The target is a papain-family (peptidase C1A) domain protein from Meloidogyne incognita: MALTSVGTLGGEANIKSQLENGPVSAAFVVYEDFNAYTDGVYRHVTGKVKGGHAVVIVGYGTATCNGEKVPFWIIRNSWGPKWGKGGFFYIRRGKDECNIETRGIAYATPKI

The starting design is a 73-residue minibinder: QNYKIQQLEPESGMKGGIKNLKKQLKKIRKKLKKTKPSSPEYDYLLEVFVMKLAIVNEWKSLYKEYKKVLKKQ

Here is the predicted structure of the unmutated complex.
């Protein structure tokens, strides 16, 4: 009898709920315009697909950008602490940006 | 192309998640006190406790790293 199971249900609301129980594994489609990320809330605008990439969702928030409320995910990347925002980046939340909310969501769910 | 942040309103999953998991660990510890050590239920509870403790430690490490990001001007 398993002590935990693996949940794979995506979507913004479920991911937010699962973050109460630990980090959430995810994957997203990396486009060429992601290479230049240094700050801000990432959104794909230009460039070709480079492939899929696995990351970890560790939180979320809302930013005000040019007077607009922009929901975002806090993501831990695996490219070292000098990349991005100390090894982290922000990507917009609620729009399935680059399939971050649907492509490869996984988390542990204790049965007790 | 990125949205430039003028104001940040974090709803941290890390801090809230750490607090929630610590509450779950406390509940499991209470159940362990009420469970016979020789029972299969005790083994299940202990294994879940160890796994959740590992998750808490991972989140603490991630939060420590992320706090450095928040300190940066």
């Amino acid at each position: 009898m398993a002590l935990t199971s693996v949940g794979t249900l995506g979507g913004e609301a479920n991911i937010k709920s699962q973050l109460e129980n630990g980090p959430v594994s995810a994957a997203f489609v990396v486009y060429e315009d992601f290479n230049a990320y240094t700050d801000g809330v990432y959104r794909h605008v230009t460039g070709k697909v480079k492939g899929g990439h696995a990351v970890v969702i560790v939180g979320y928030g809302t930013a005000t950008c040019n007077g607009e409320k922009v929901p975002f995910w806090i993501i831990r990347n695996s490219w070292g602490p000098k990349w991005g925002k100390g090894g982290f980046f922000y990507i917009r939340r609620g729009k399935d940006e680059c399939n971050i909310e649907t492509r490869g969501i996984a988390y542990a769910t204790p049965k007790i | 192309q990125n949205y430039k942040i003028q104001q940040l309103e974090p709803e941290s999953g890390m801090k809230g998640g750490i607090k929630n998991l610590k509450k779950q660990l406390k509940k499991i510890r209470k159940k362990l006190k009420k469970t016979k050590p020789s029972s299969p239920e005790y083994d299940y509870l202990l294994e879940v406790f160890v796994m959740k403790l590992a998750i808490v430690n991972e989140w603490k490490s991630l939060y420590k790293e992320y706090k450095k990001v928040l300190k940066k001007q």

The site spans several target strands and their neighbouring loops. The binder's extended N-terminal segment makes backbone hydrogen bonds with target Val41, Tyr60, Thr62 and Thr64. Its first helix meets target Glu20 and Asn21, while its second runs from target Leu3, past Pro23, to a hydrophobic patch of Ile74, Phe88 and Tyr90 bordered by Arg76. All structures and binding outcomes described here are computed predictions, not measurements.

## Variant 1: Y3D+L62R

Y3D+L62R is expected to reduce affinity greatly relative to the starting design. Binder Tyr3 originally lies against target Val41, Arg43, Cys65 and Val70, and binder Leu62 against target Arg76. The variant cannot be placed reliably, so its contacts are unknown. Aspartate plausibly suits the largely nonpolar surface poorly, and arginine may repel target Arg76; either could be responsible.

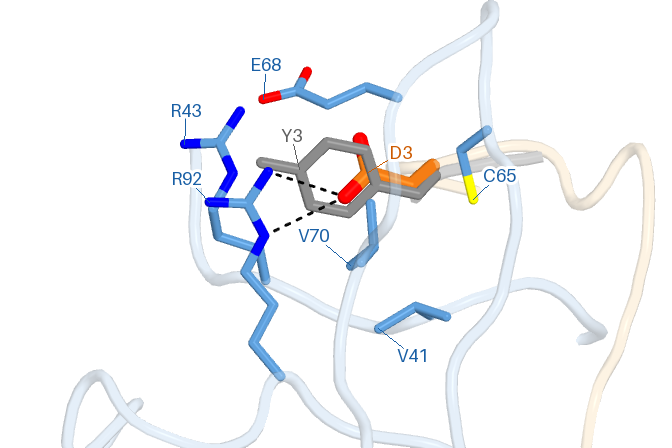
Y3D beside target Val41, Arg43, Cys65 and Val70, with the old side chain gray, the new one orange and target residues blue. The close-ups each come from a single predicted structure, whose polar contacts are dashed; the description keeps to bonds found in a majority of the models.

## Variant 2: N20G+E47M

With N20G+E47M, the design is predicted to bind far more weakly, and no dependable binding geometry emerges. Binder Asn20 hydrogen-bonds to target Asn21 and the Glu20 backbone. Glycine has no side chain for such bonds and may also loosen the first helix. The effect of replacing binder Glu47, which rests on target Leu3, cannot be separated from this.

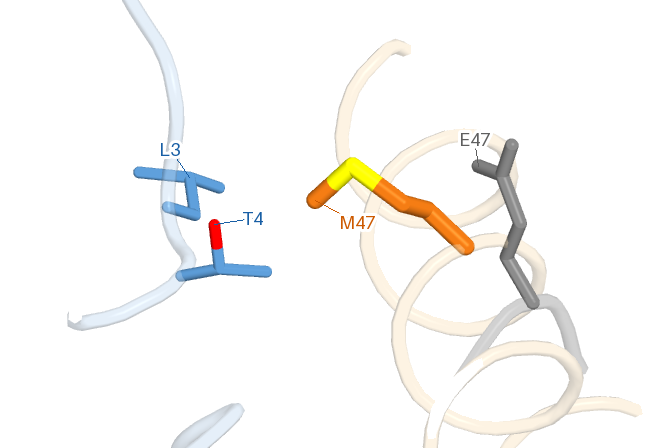
E47M near target Leu3 and Thr4.

## Variant 3: Y3L+I5V

Y3L+I5V leaves predicted binding essentially unchanged, so the starting design remains the current lead. Binder Leu3 keeps the backbone bond to target Val41 and the packing against Cys65 and Val70, but gives up tyrosine's hydrogen bond to Arg43. Binder Val5 still reaches target Gly40 and Ala63, though no longer Val41 or Tyr90. Smaller hydrophobic residues appear adequate at both positions.

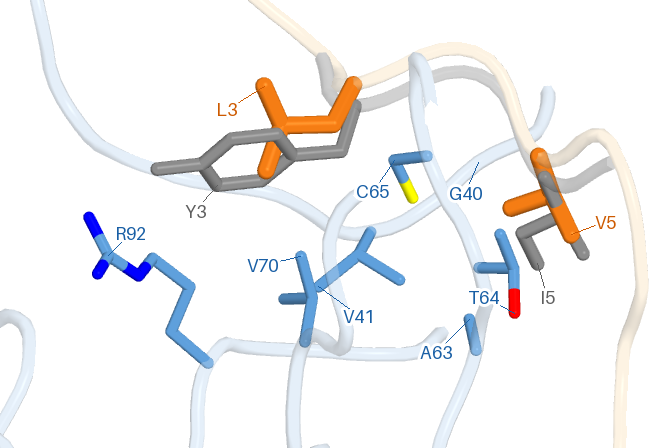
Y3L+I5V with target Gly40, Val41, Ala63, Cys65 and Val70.

## Variant 4: L8E+E9M+E11L

Predicted affinity decreases with L8E+E9M+E11L. Binder Leu8 had covered target Phe72, whereas Glu8 hydrogen-bonds to target Thr62. The binder shifts: its Met9 takes over the backbone bond to target Tyr60 from position 11, its Leu11 finds no lasting partner, and its Tyr3 leaves target Val41. The strand slips in register, perhaps because it has lost a hydrophobic anchor at position 8.

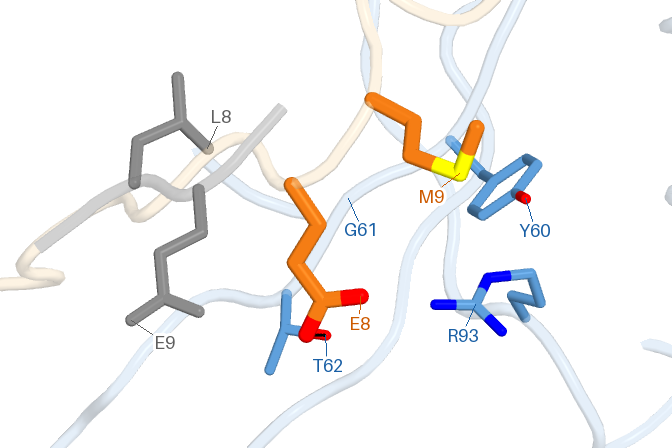
L8E+E9M near target Tyr60, Gly61 and Thr62, with the old binder superimposed on the new pose.

## Variant 5: Y3W+L8F+L70H

Y3W+L8F+L70H underperforms the current lead in silico. Binder Trp3 extends to target Arg92 but lacks the hydrogen bond to Arg43. Binder Phe8 and His70 both engage target Tyr90, while binder Tyr66 stops packing against it. Crowding around that ring may mean that the new contacts displace a more useful one.

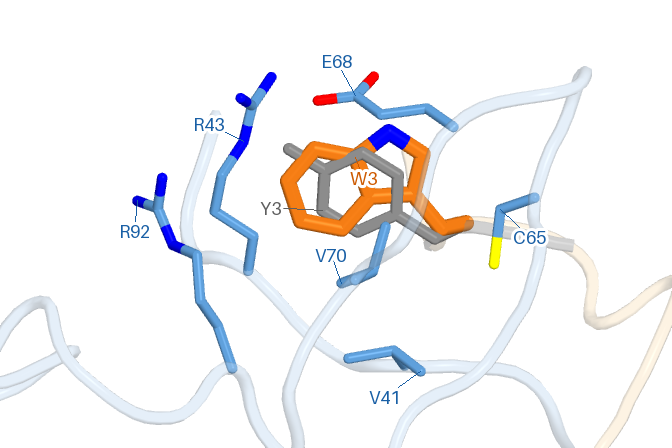
Y3W among target Val41, Arg43, Cys65, Val70 and Arg92.

## Variant 6: I5Q+E65F

Predicted binding is sharply reduced by I5Q+E65F, and the modelled complex is too uncertain to interpret. In the current lead, binder Ile5 nestles among target Gly40, Val41, Ala63 and Tyr90, and binder Glu65 forms a salt bridge with target Arg76. A polar amide in the nonpolar niche and the removal of a charge partner are both plausible costs.

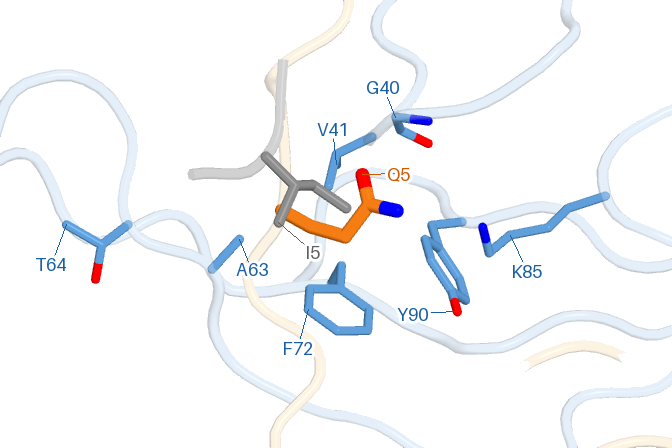
I5Q with target Gly40, Val41, Ala63 and Tyr90.

## Variant 7: Y3R+Y66I

Y3R+Y66I is predicted to bind much more weakly and yields no trustworthy placement. Arginine at binder position 3 would bring a positive charge close to target Arg43. Isoleucine at position 66 removes the ring that spans target Ile74, Phe88 and Tyr90, and its shorter, branched side chain may cover that patch poorly.

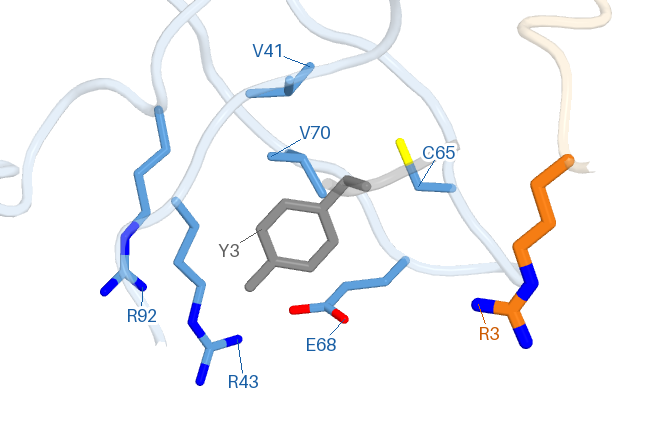
Y3R near target Val41, Arg43 and Val70, with the variant superimposed on the earlier design's pose.

## Variant 8: Y3S+E58P

Y3S+E58P is expected to reduce affinity. Binder Ser3 retains only the contact with target Cys65, and its neighbours loosen too: binder Asn2 loses its bond to the target Asp39 backbone, and binder Ile5 leaves target Val41. Serine seems too small to hold this segment down. Binder Glu58 only grazes target Pro23, but a proline in its place may distort the second helix.

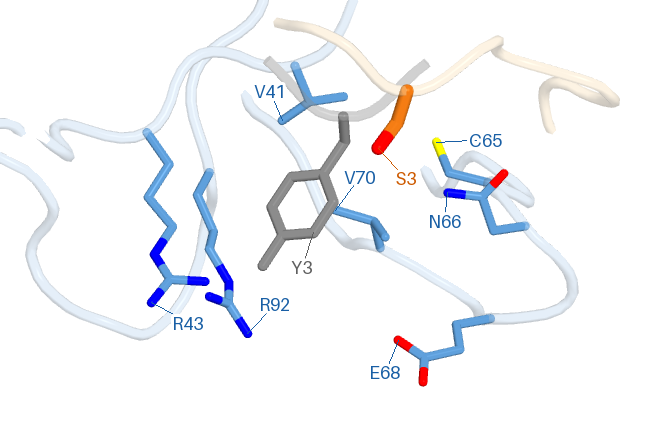
Y3S beside target Val41, Arg43, Cys65 and Val70.

## Variant 9: L62E+Y66F

For L62E+Y66F, predicted affinity decreases. Binder Glu62 gains a salt bridge to target Arg76 while binder Glu65 loses its own, so one ion pair merely replaces another. Binder Phe66 preserves the packing against target Ile74, Phe88 and Tyr90, without the hydrogen bond to Tyr90. Partly burying a charge where leucine sat is a possible cost, although this pair does not isolate it.

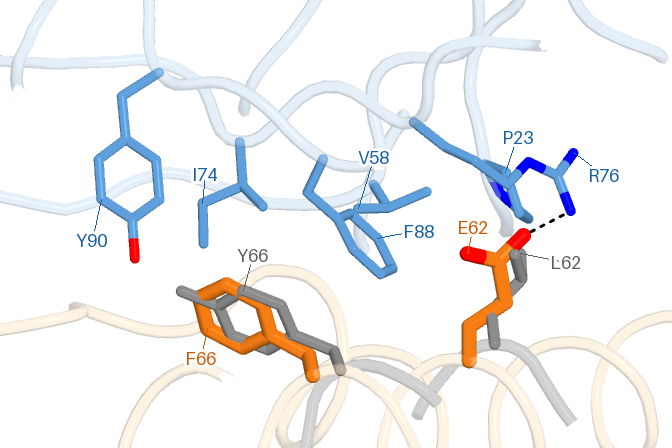
L62E+Y66F with target Ile74, Arg76, Phe88 and Tyr90.

## Variant 10: Q7T+E11V

Q7T+E11V is predicted to bind more tightly and becomes the current lead. Binder Thr7 keeps the backbone pairing with target Thr64 and adds a side-chain hydrogen bond to it. Binder Val11 trades glutamate's bonds to target Tyr60 and Thr62 for nonpolar contact with Ile74. Between them, binder Leu8 and Glu9 settle against target Ala63 and Thr62, respectively. Both new residues are beta-branched, which may favor the extended backbone here.

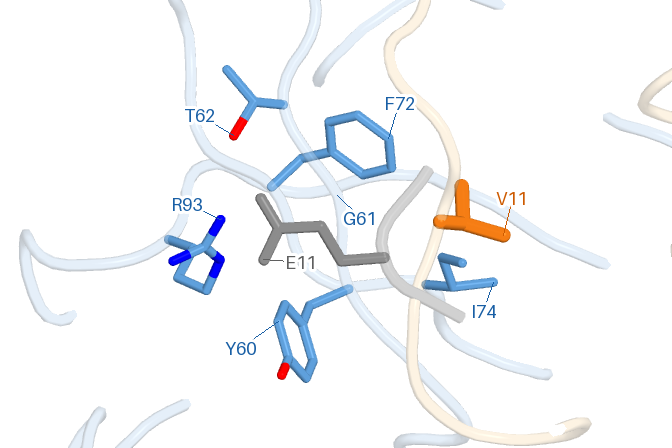
E11V near target Tyr60, Thr62 and Ile74.

## Variant 11: L8I+L70A

L8I+L70A outperforms the current lead in silico, and both mutations are carried forward. Binder Ile8 holds on to target Phe72 and exchanges Ala63 for Tyr90. Binder Leu70 had only brushed that tyrosine, and Ala70 makes no persistent contact. Binder Val69 gains target Gly86, while binder Met14 loses a backbone bond to target Val58. Trimming position 70 may give isoleucine room at the aromatic patch.

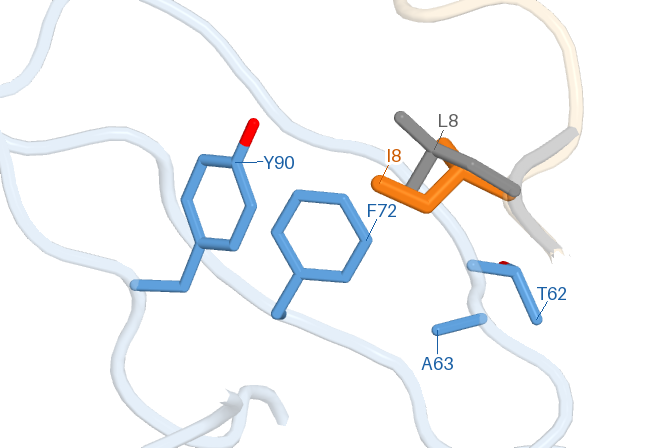
L8I with target Ala63, Phe72 and Tyr90.

## Variant 12: T7D+G13A+Y44R

Predicted affinity decreases steeply with T7D+G13A+Y44R. Binder Asp7 keeps only the backbone bond to target Thr64, and binder Ala13 presses against target Leu19 and Tyr60, where glycine made little contact. Binder Arg44 loses tyrosine's bond to the target Lys111 backbone, and binder Glu47 and Met51 part from target Leu3 and Thr4. This end of the second helix appears to lift away, though no single mutation can be blamed.

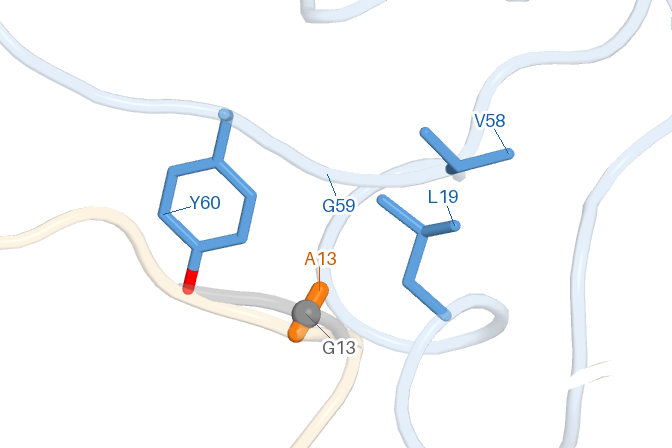
G13A beside target Leu19, Val58, Gly59 and Tyr60.

## Variant 13: Q6M+W59Y+Y66F

Q6M+W59Y+Y66F is expected to enhance affinity and becomes the current lead. Binder Trp59 offered only packing, against target Leu19, Gly22 and Pro23. Tyr59 lies on target Gly22, Pro23 and Val58 and also hydrogen-bonds to the backbones of Leu19 and Val58. Binder Met6 keeps its strand pairing and Phe66 its packing, but both shed side-chain hydrogen bonds, as does binder Thr7. Satisfying the target's backbone groups with a hydroxyl is an attractive explanation, but the three mutations are only assessed together.

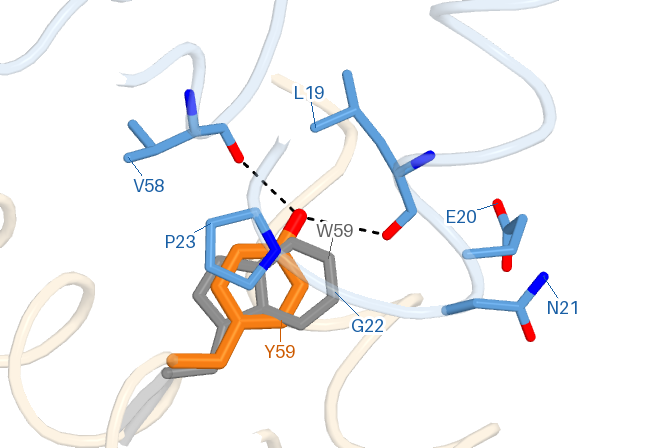
W59Y among target Leu19, Gly22, Pro23 and Val58.

## Variant 14: G13S+M51S+V69N

Predicted binding is reduced with G13S+M51S+V69N. Binder Ser13 bonds to the target Tyr60 backbone, but binder Ser12 loses its own hold on that residue. Binder Ser51 is too short to reproduce methionine's packing against target Thr4 and Pro110. Binder Asn69 bonds to the target Gly86 backbone while leaving Lys85 and Phe88. The new polar contacts apparently fail to repay what is lost.

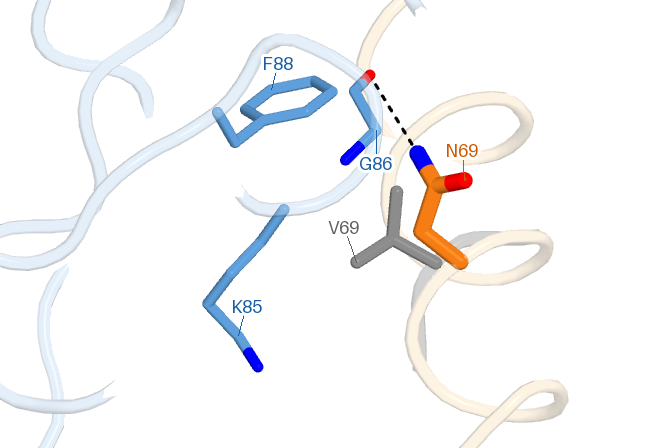
V69N with target Lys85, Gly86 and Phe88.

## Variant 15: I5L+G17N+V69Y

I5L+G17N+V69Y underperforms in silico by a wide margin. Binder Leu5 touches the same residues as isoleucine, yet binder Met6 loses its backbone bond to target Thr64, and binder Ile8 leaves target Phe72. Binder Asn17 adds a bond to the target Leu19 backbone, while binder Tyr69 retains only target Lys85. Altered branching or added bulk may pry the strand out of position.

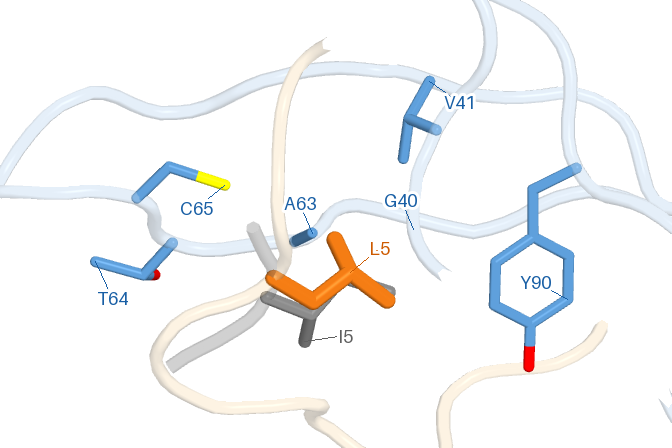
I5L near target Gly40, Val41, Ala63 and Tyr90.

## Variant 16: F66Y+V69E

With F66Y+V69E, predicted binding is about the same, and the current lead stands. Binder Tyr66 restores the hydrogen bond to target Tyr90, while binder Glu69 keeps target Gly86 but loses Lys85 and Phe88. Either the effects cancel or neither matters much.

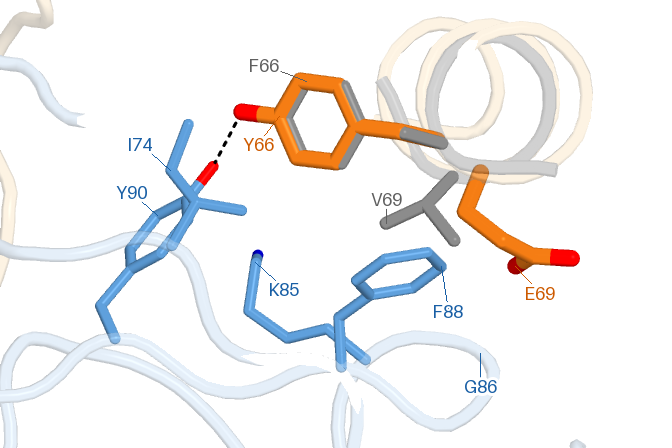
F66Y+V69E with target Ile74, Lys85, Gly86, Phe88 and Tyr90.

## Variant 17: T7K+G13D

T7K+G13D is predicted to bind far more weakly. Local contacts do little to explain this, since binder Lys7 still pairs with target Thr64 and binder Asp13 only skims target Val58 and Gly59. Elsewhere, binder Tyr59 loses its hydrogen bond and packing with target Val58, and binder Ile28 leaves target Ile112. A carboxylate at position 13 may disturb the nearby tyrosine site.

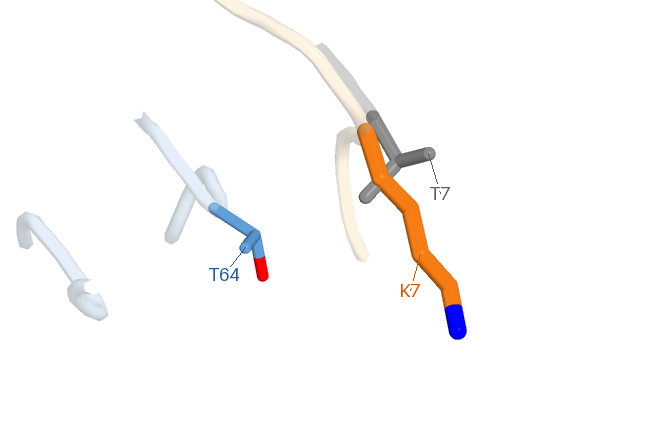
T7K beside target Thr64.

## Variant 18: L21I+V69A

L21I+V69A leaves predicted affinity effectively unchanged and is not adopted. Binder Ile21 meets target Asn21 as leucine does, and binder Ala69 keeps target Gly86 and Phe88 while losing Lys85. Binder Thr7 regains its side-chain bond to target Thr64. Both mutated positions seem to tolerate modest nonpolar changes.

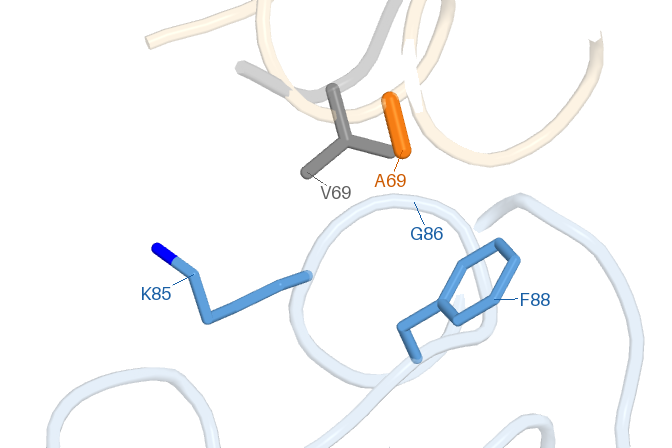
V69A near target Lys85, Gly86 and Phe88.

## The resulting design

The best design is variant 13, which carries Q6M+Q7T+L8I+E11V+W59Y+Y66F+L70A. Its interface is modelled with confidence, and it is predicted to bind far more tightly than the starting design.

Its sequence is: QNYKIMTIEPVSGMKGGIKNLKKQLKKIRKKLKKTKPSSPEYDYLLEVFVMKLAIVNEYKSLYKEFKKVAKKQ

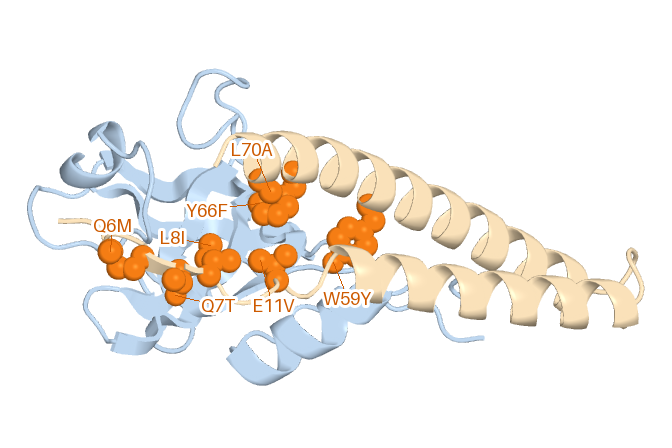
The final complex, with the target pale blue, the binder pale orange and side chains that differ from the start as orange spheres.

## What the target wants

Because every variant combines mutations, preferences at single positions are inferences. The predictions favor an extended binder segment paired in register with target Val41, Tyr60, Thr62 and Thr64 and secured by hydrophobic side chains: tyrosine or leucine at position 3, isoleucine or valine at 5, isoleucine at 8 and valine at 11, with threonine at 7.

On the binder's second helix, they favor Tyr59 bonding to the target Leu19 and Val58 backbones, Leu62 and Glu65 beside target Arg76, and phenylalanine or tyrosine at 66 over target Ile74, Phe88 and Tyr90. Small residues suffice at 69 and 70. Binder Gly13, Asn20, Tyr44 and Met51 are best retained, as predicted affinity decreases in every variant that replaces one of them.

The predictions disfavor charge at binder positions 3, 7, 8 and 62, a polar residue at 5, and crowding around target Tyr90. Above all, they discourage adding a contact at the expense of the strand's register or its hydrophobic anchors.